Biochemist: The target is a SiaC family regulatory phosphoprotein domain-containing protein from Bacteroidota.

Target sequence: MDNLLIEGTINTPKIDFNATTNLLKIWGRSIPEHPINFYKPIENWLDTYITTSPEEITLEIYLDYLNTHSTECMYILLKKLANYQSTLSKNVKVVWLYDEDDEDMESMGEDISDIVKLPIELKTL

Starting minibinder sequence: GYVLRIHIFTFTLEDGSRLVLVRIELYAKDGDRERKLARYRFLFYRAPGAENAADTGGYRLIMASARSEDPDYRVTPESVARMEELARRIAAQQ

Co-folded model of the target and the binder:
Amino acid sequence: MDNLLIEGTINTPKIDFNATTNLLKIWGRSIPEHPINFYKPIENWLDTYITTSPEEITLEIYLDYLNTHSTECMYILLKKLANYQSTLSKNVKVVWLYDEDDEDMESMGEDISDIVKLPIELKTL
Amino acid sequence: GYVLRIHIFTFTLEDGSRLVLVRIELYAKDGDRERKLARYRFLFYRAPGAENAADTGGYRLIMASARSEDPDYRVTPESVARMEELARRIAAQQ
């Protein structure tokens, strides 16, 4: 299946999902004007990717800002991975990266980890 | 004195169900300084069509956690119960 590459903007993160290496990256800032429209193709790609039954998935997320609607979309993506791991016993690793003094993004990563029931490694840059 | 900072996150799913996460942070305030003492998290769930339940807003608690952020502060069961009650009232309005 094809990789997904969406270049980042000042208000939307770069998406670099590689189906060959199973390394998925979301990097930047997420305040899109239409969050559902921005994240829908990403969700669709992930749905197709999961049908290929990858044995290992690594998702790296770095966001220096994340608005409320983007948080909902992020939950949807992470919940799909959590369900995939639990249903098929696959190895899913999520790394939540944040700036060293960014307590708000650290707290967001902890909040999402509690919600999705997927181990999320919290790591400073 | 003491200050609470409250963060609310809502997630509306495609089937119409909702999740509400209430994070309550407790700070000690001394003049212009604030020091975080504890963090409480409560996750509430509302099934589709349940939004007309008056007292609860249709929400039930499905997860709670609490953590000390200061070595000299102890999170007690009483403090968790107080924050949970506050979080329930907040969630009912979401």
């Amino acid at each position: 299946m094809d990789n997904l590459l969406i270049e980042g903007t000042i208000n939307t993160p770069k998406i670099d999902f590689n189906a060959t290496t199973n390394l998925l990256k979301i990097w930047g800032r997420s305040i899109p004007e239409h969050p559902i429209n921005f994240y829908k193709p990403i969700e669709n790609w992930l749905d197709t990717y999961i049908t290929t039954s990858p044995e290992e998935i690594t998702l790296e997320i770095y966001l220096d800002y994340l608005n409320t609607h983007s948080t909902e979309c992020m939950y949807i993506l992470l919940k799909k991975l959590a369900n995939y791991q639990s249903t098929l016993s696959k190895n899913v690793k999520v790394v939540w990266l944040y700036d060293e003094d960014d307590e708000d993004m650290e707290s967001m990563g902890e909040d999402i980890s509690d919600i999705v029931k997927l181990p999320i490694e919290l790591k400073t840059l | 004195g003491y200050v609470l900072r409250i963060h609310i996150f809502t997630f509306t799913l495609e089937d119409g169900s909702r999740l509400v996460l209430v994070r309550i942070e407790l700070y000690a305030k001394d003049g212009d300084r604030e020091r975080k003492l504890a963090r409480y998290r409560f996750l509430f769930y509302r099934a589709p069509g349940a939004e007309n339940a008056a007292d609860t807003g249709g929400y039930r608690l499905i997860m709670a956690s609490a953590r000390s952020e200061d070595p000299d502060y102890r999170v007690t069961p009483e403090s968790v119960a107080r924050m949970e009650e506050l979080a329930r009232r907040i969630a009912a309005q979401q």

Structural biologist: Every structure and change in binding discussed here is computed, not measured.

Biochemist: The first trial is F11H, in the binder's first strand, where phenylalanine rests against target T71, E72, Y75 and I115. What does it do to binding?

Structural biologist: It is predicted to impair binding, and the complex has no reliable arrangement. Histidine is smaller and more polar, so it probably suits target Y75 and I115 less well. The starting design remains the running best.

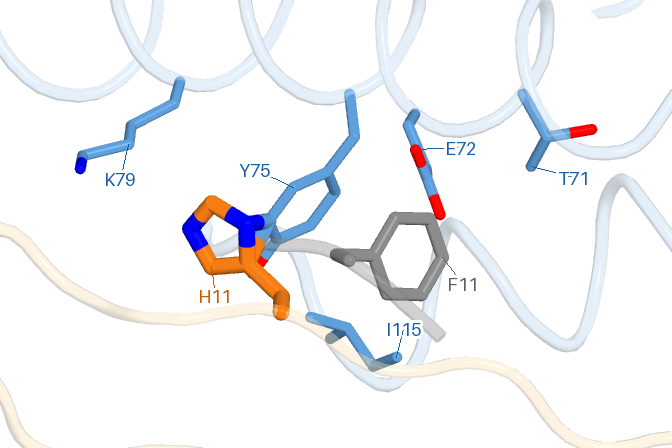
F11H near target T71, E72, Y75 and I115, with the old side chain gray, the new one orange and target residues blue. Dashes in these pictures mark polar contacts in a single prediction; the discussion ignores those that don't recur across predictions.

Biochemist: Binder L21, on the second strand, lies against target D111 and I115. Would L21E compromise the binder's hold?

Structural biologist: Yes, the predicted hold weakens, and the binder's placement becomes uncertain. Glutamate would put a negative charge beside target D111 and offer less nonpolar surface to I115, which may explain it. Leucine stays.

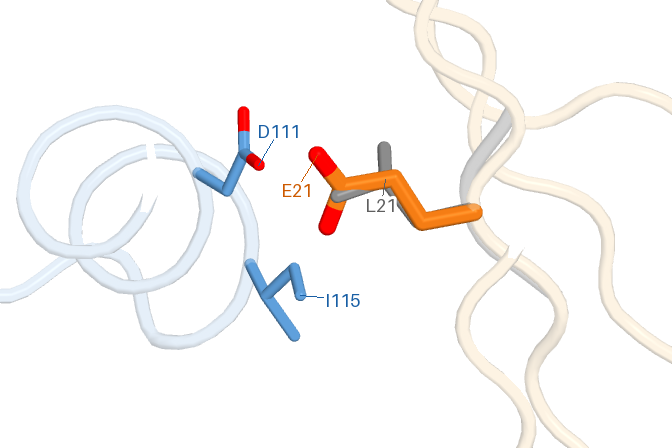
L21E overlaid on the earlier design's pose, with target D111 and I115.

Biochemist: F11K/R39K changes the binder's ring beside target Y75 and a third-strand arginine that hydrogen-bonds to target S107 and forms a salt bridge with E110. Does it give better affinity than the running best?

Structural biologist: No, predicted affinity is poorer, with no dependable pose, so neither mutation is kept. A charge replacing the ring is a plausible cause, but I can't separate the two effects.

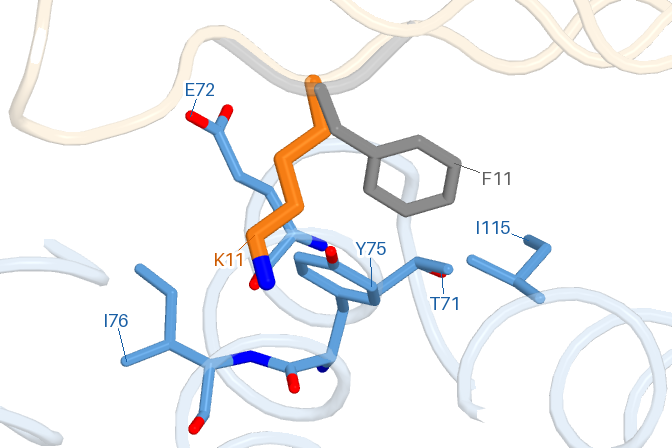
F11K overlaid on the earlier design's pose, with target T71, E72, Y75 and I115.

Biochemist: Is binding impaired by R39G alone, which removes the side chain reaching target S107 and E110?

Structural biologist: Yes, modelled binding is impaired, and the docking is unresolved. Glycine cannot make the salt bridge and may also loosen the strand. The binder keeps R39.

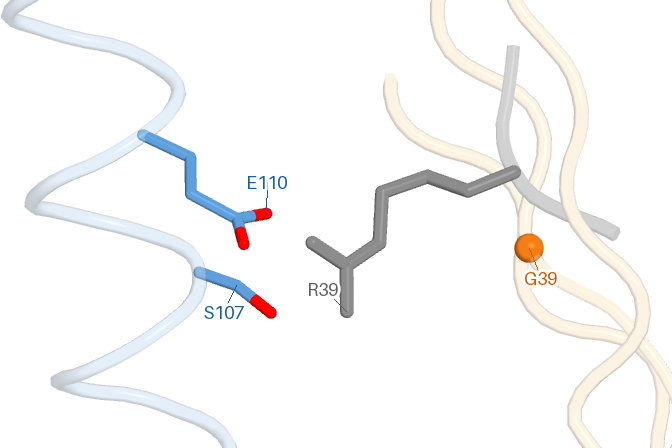
R39G with target S107 and E110.

Biochemist: Back at the binder's leucine against target D111 and I115, explain what L21F does.

Structural biologist: It enhances predicted binding and becomes the running best. Phenylalanine meets the same residues, and its larger ring probably covers that part of the target helix more fully. The gain comes even though binder R39 loses its hydrogen bond to target S107, and binder R41 its salt bridge to target E110.

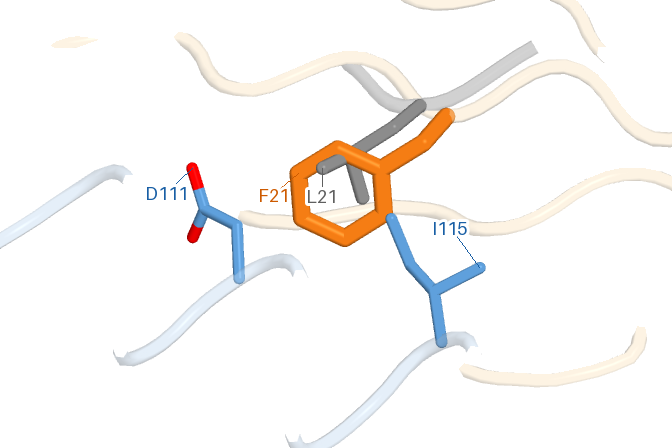
L21F with target D111 and I115.

Biochemist: Binder R41, on the third strand, now hydrogen-bonds to the backbone of target E110 and forms salt bridges with D111 and D114. Would R41K loosen the hold?

Structural biologist: Unlikely; the hold is expected to tighten, and R41K joins L21F in the running best. Lysine keeps the salt bridges without the backbone bond. Its compact charged tip may sit more comfortably between the aspartates.

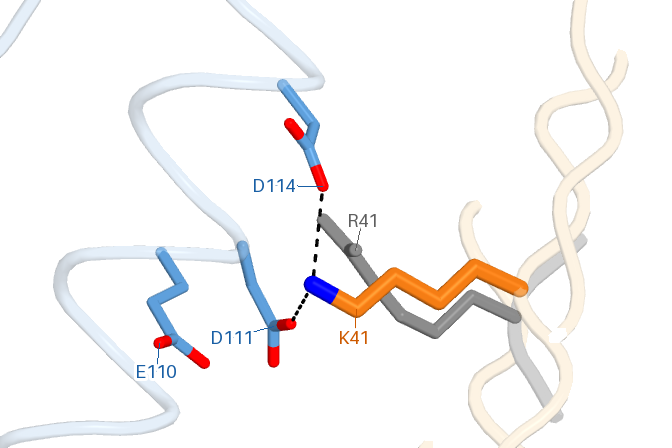
R41K with target E110, D111 and D114.

Biochemist: Next is F21N/R23H, both on the second strand. Binder F21 touches target D111 and I115, while binder R23 leans on D111 and pairs with its charge. Does affinity improve?

Structural biologist: No, computed affinity is far poorer, and no trustworthy pose emerges. Losing a hydrophobic ring and a dependable positive charge could both matter, though their shares are unknown. Both mutations are dropped.

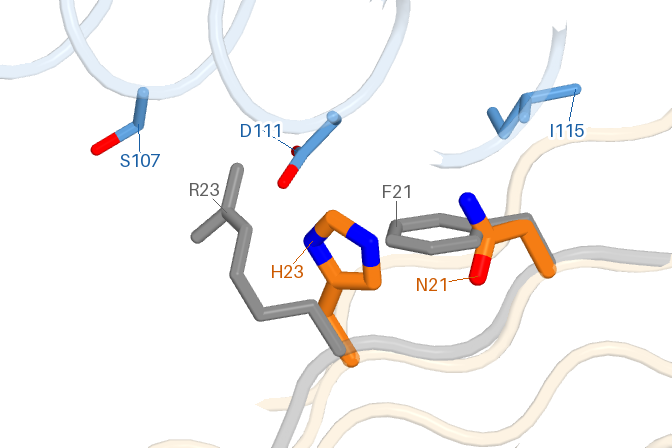
F21N/R23H overlaid on the earlier design's pose, with target S107, D111 and I115.

Biochemist: F11H comes up again, now in the running best, replacing the ring against target T71, E72, Y75 and I115. Is binding impaired?

Structural biologist: Yes, severely in the prediction, and the binder cannot be placed with confidence. The gains at binder positions 21 and 41 apparently don't make this phenylalanine dispensable, so it stays.

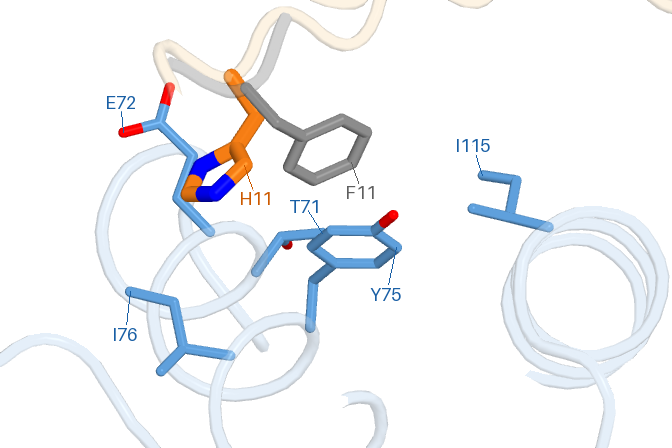
F11H with target T71, E72, Y75, I76 and I115.

Biochemist: Binder M63, on the fourth strand, only grazes target D114. What is the effect of M63K?

Structural biologist: It weakens predicted binding, so methionine stays. Lysine does make a hydrogen bond to the backbone of target D114, and the contacts don't explain the loss. One possibility is that this bond fails to repay the cost of drawing a charge partly out of water.

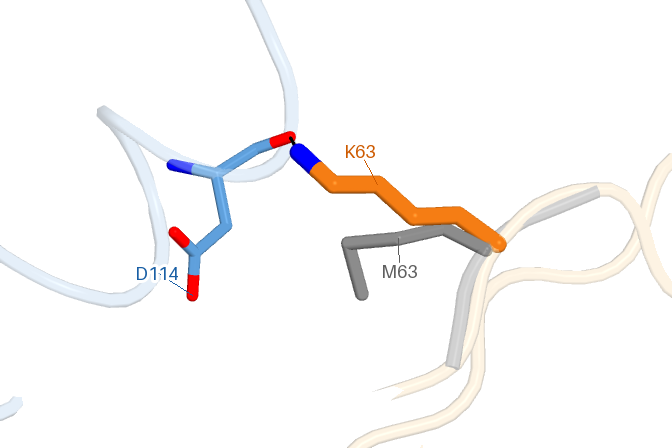
M63K with target D114.

Biochemist: Would F21V compromise the grip, with valine replacing the binder's ring on target D111 and I115?

Structural biologist: Yes, the modelled grip is much weaker, with no well-defined complex. Valine is hydrophobic and suits a strand, but it is probably too short to reach across to the target helix. Phenylalanine is retained.

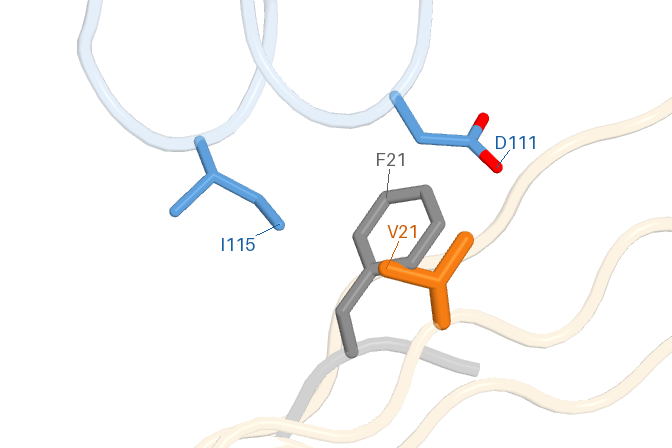
F21V with target D111 and I115.

Biochemist: And F21R, at that same contact with target D111 and I115? Does it beat the running best on affinity?

Structural biologist: No, predicted affinity falls a long way, and the pose is too uncertain to assign contacts. Arginine has length and could in principle pair with target D111, but this spot seems to need nonpolar bulk against I115. The running best is unchanged.

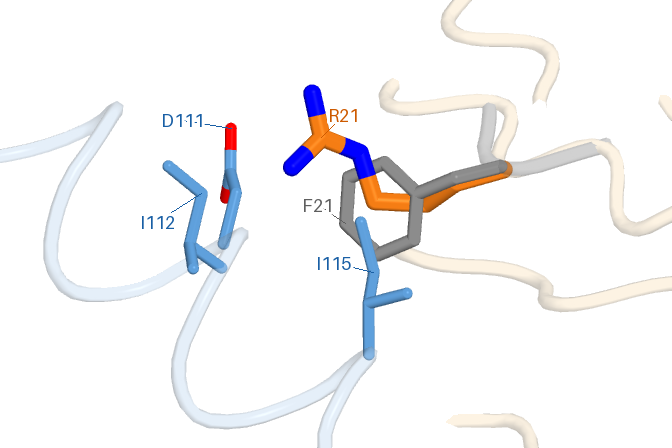
F21R overlaid on the earlier design's pose, with target D111, I112 and I115.

Biochemist: Binder F9, on the first strand, sits against target M108 and D111. Does F9L impair binding?

Structural biologist: Not at all; predicted binding is enhanced, and F9L is carried forward. Leucine keeps the contact with target M108 and gives up the one with D111. A smaller hydrophobic side chain may fit the methionine without crowding the aspartate.

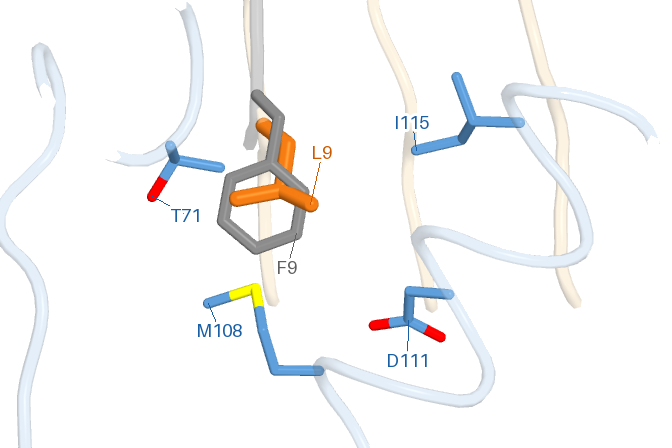
F9L with target T71, M108, D111 and I115.

Biochemist: Binder L19, on the second strand, rests on target Y75. Explain what L19H does to binding.

Structural biologist: It is predicted to impair it. Histidine only brushes target Y75, which suggests that leucine gives the tyrosine ring better nonpolar cover. The binder keeps L19.

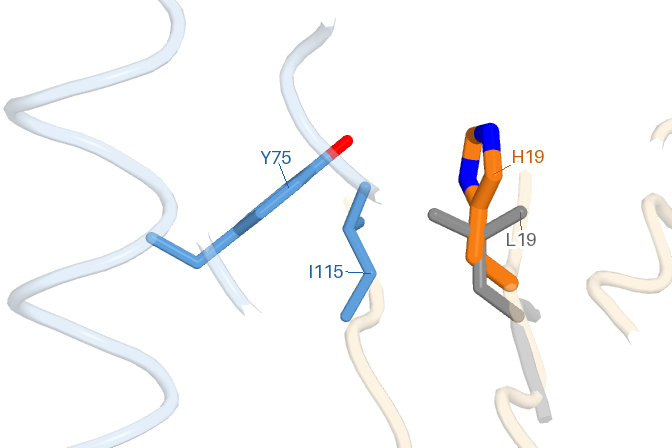
L19H with target Y75 and I115.

Biochemist: H7V/D30R alters the binder's first and second strands, at residues with no consistent target contact. Would the hold suffer?

Structural biologist: Probably not; the computed hold tightens, and both mutations enter the running best. Neither new residue steadily touches the target, so contacts don't account for it. Valine may favor the strand, and the added positive charge may suit an acidic target surface, but neither can be credited alone.

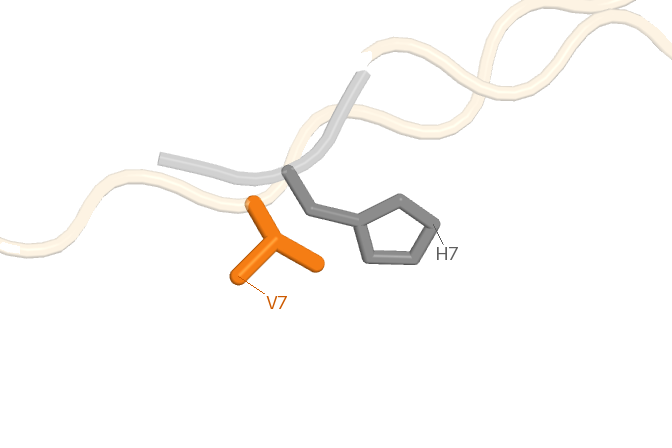
H7V, with no target residue close enough to be drawn.

Biochemist: Binder A50 lies in a loop, with no lasting contact to the target. Does A50M give better affinity?

Structural biologist: No, predicted affinity is about equal. Methionine finds no steady partner either, so the extra bulk presumably adds nothing to the interface. Alanine stays.

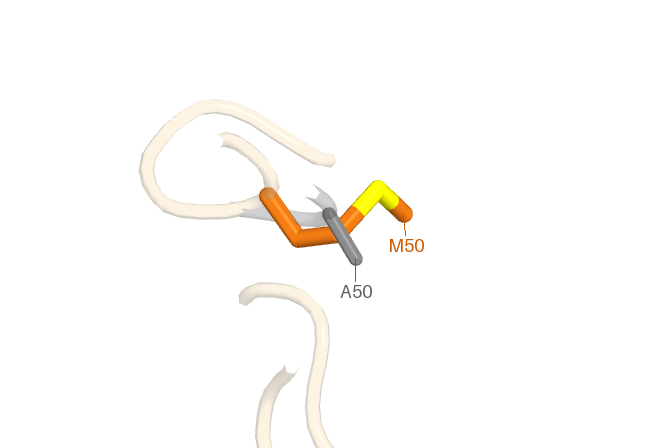
A50M, with no target residue near enough to be drawn.

Biochemist: Binder R5, on the first strand, forms a salt bridge with target D104. Is binding impaired by R5N?

Structural biologist: No, modelled binding is roughly preserved. Asparagine loses that contact, while binder R39 regains its hydrogen bond to target S107 and binder R67 forms a salt bridge with target E110. These may offset the loss. With no clear gain, the running best keeps R5.

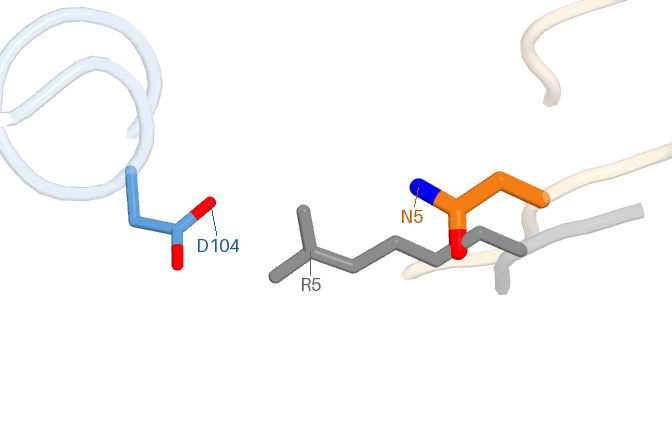
R5N with target D104.

Biochemist: Which design is best overall?

Structural biologist: The one carrying H7V/F9L/L21F/D30R/R41K. It is predicted to bind far better than the start, and its interface is modelled with confidence.

Final sequence: GYVLRIVILTFTLEDGSRLVFVRIELYAKRGDRERKLARYKFLFYRAPGAENAADTGGYRLIMASARSEDPDYRVTPESVARMEELARRIAAQQ

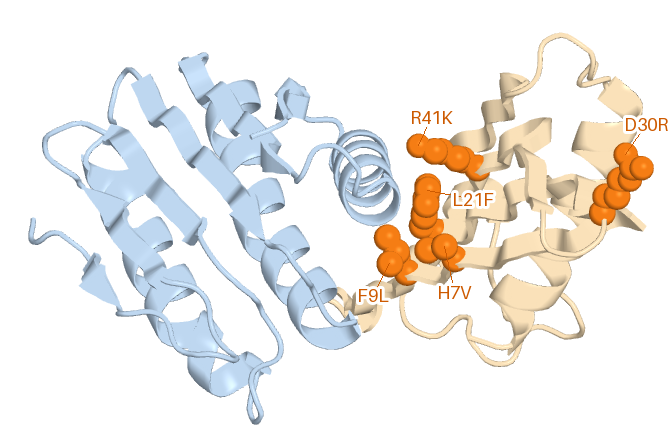
The whole final complex, with the target pale blue, the binder pale orange and side chains that differ from the start as orange spheres.

Biochemist: So what does this target want from a binder?

Structural biologist: The predictions favor strands that lay hydrophobic side chains across the target's helices, with positive charges alongside. Binder F11 covers target T71, E72, Y75 and I115, and binder F21 covers target D111 and I115. Phenylalanine is the best residue tried at both positions. Binder position 9 does better with leucine against target M108, so size has to suit each site. Binder L13 and L19 meet target Y75, binder L43 meets target I115, and binder M63 meets target D114, though L13 and L43 are untested.

For the target's acidic stretch, the favored design pairs binder R23 with target D111, binder R39 with target E110, and binder K41 with target D111 and D114. Lysine is preferred to arginine at 41, while the salt bridge from binder R5 to target D104 looks replaceable.

The predictions argue against polar or charged residues at binder positions 11, 19 and 21, a short side chain at 21, glycine at 39 and lysine at 63. Even on this acidic surface, they favor keeping the hydrophobic contacts intact and placing positive charge beside them.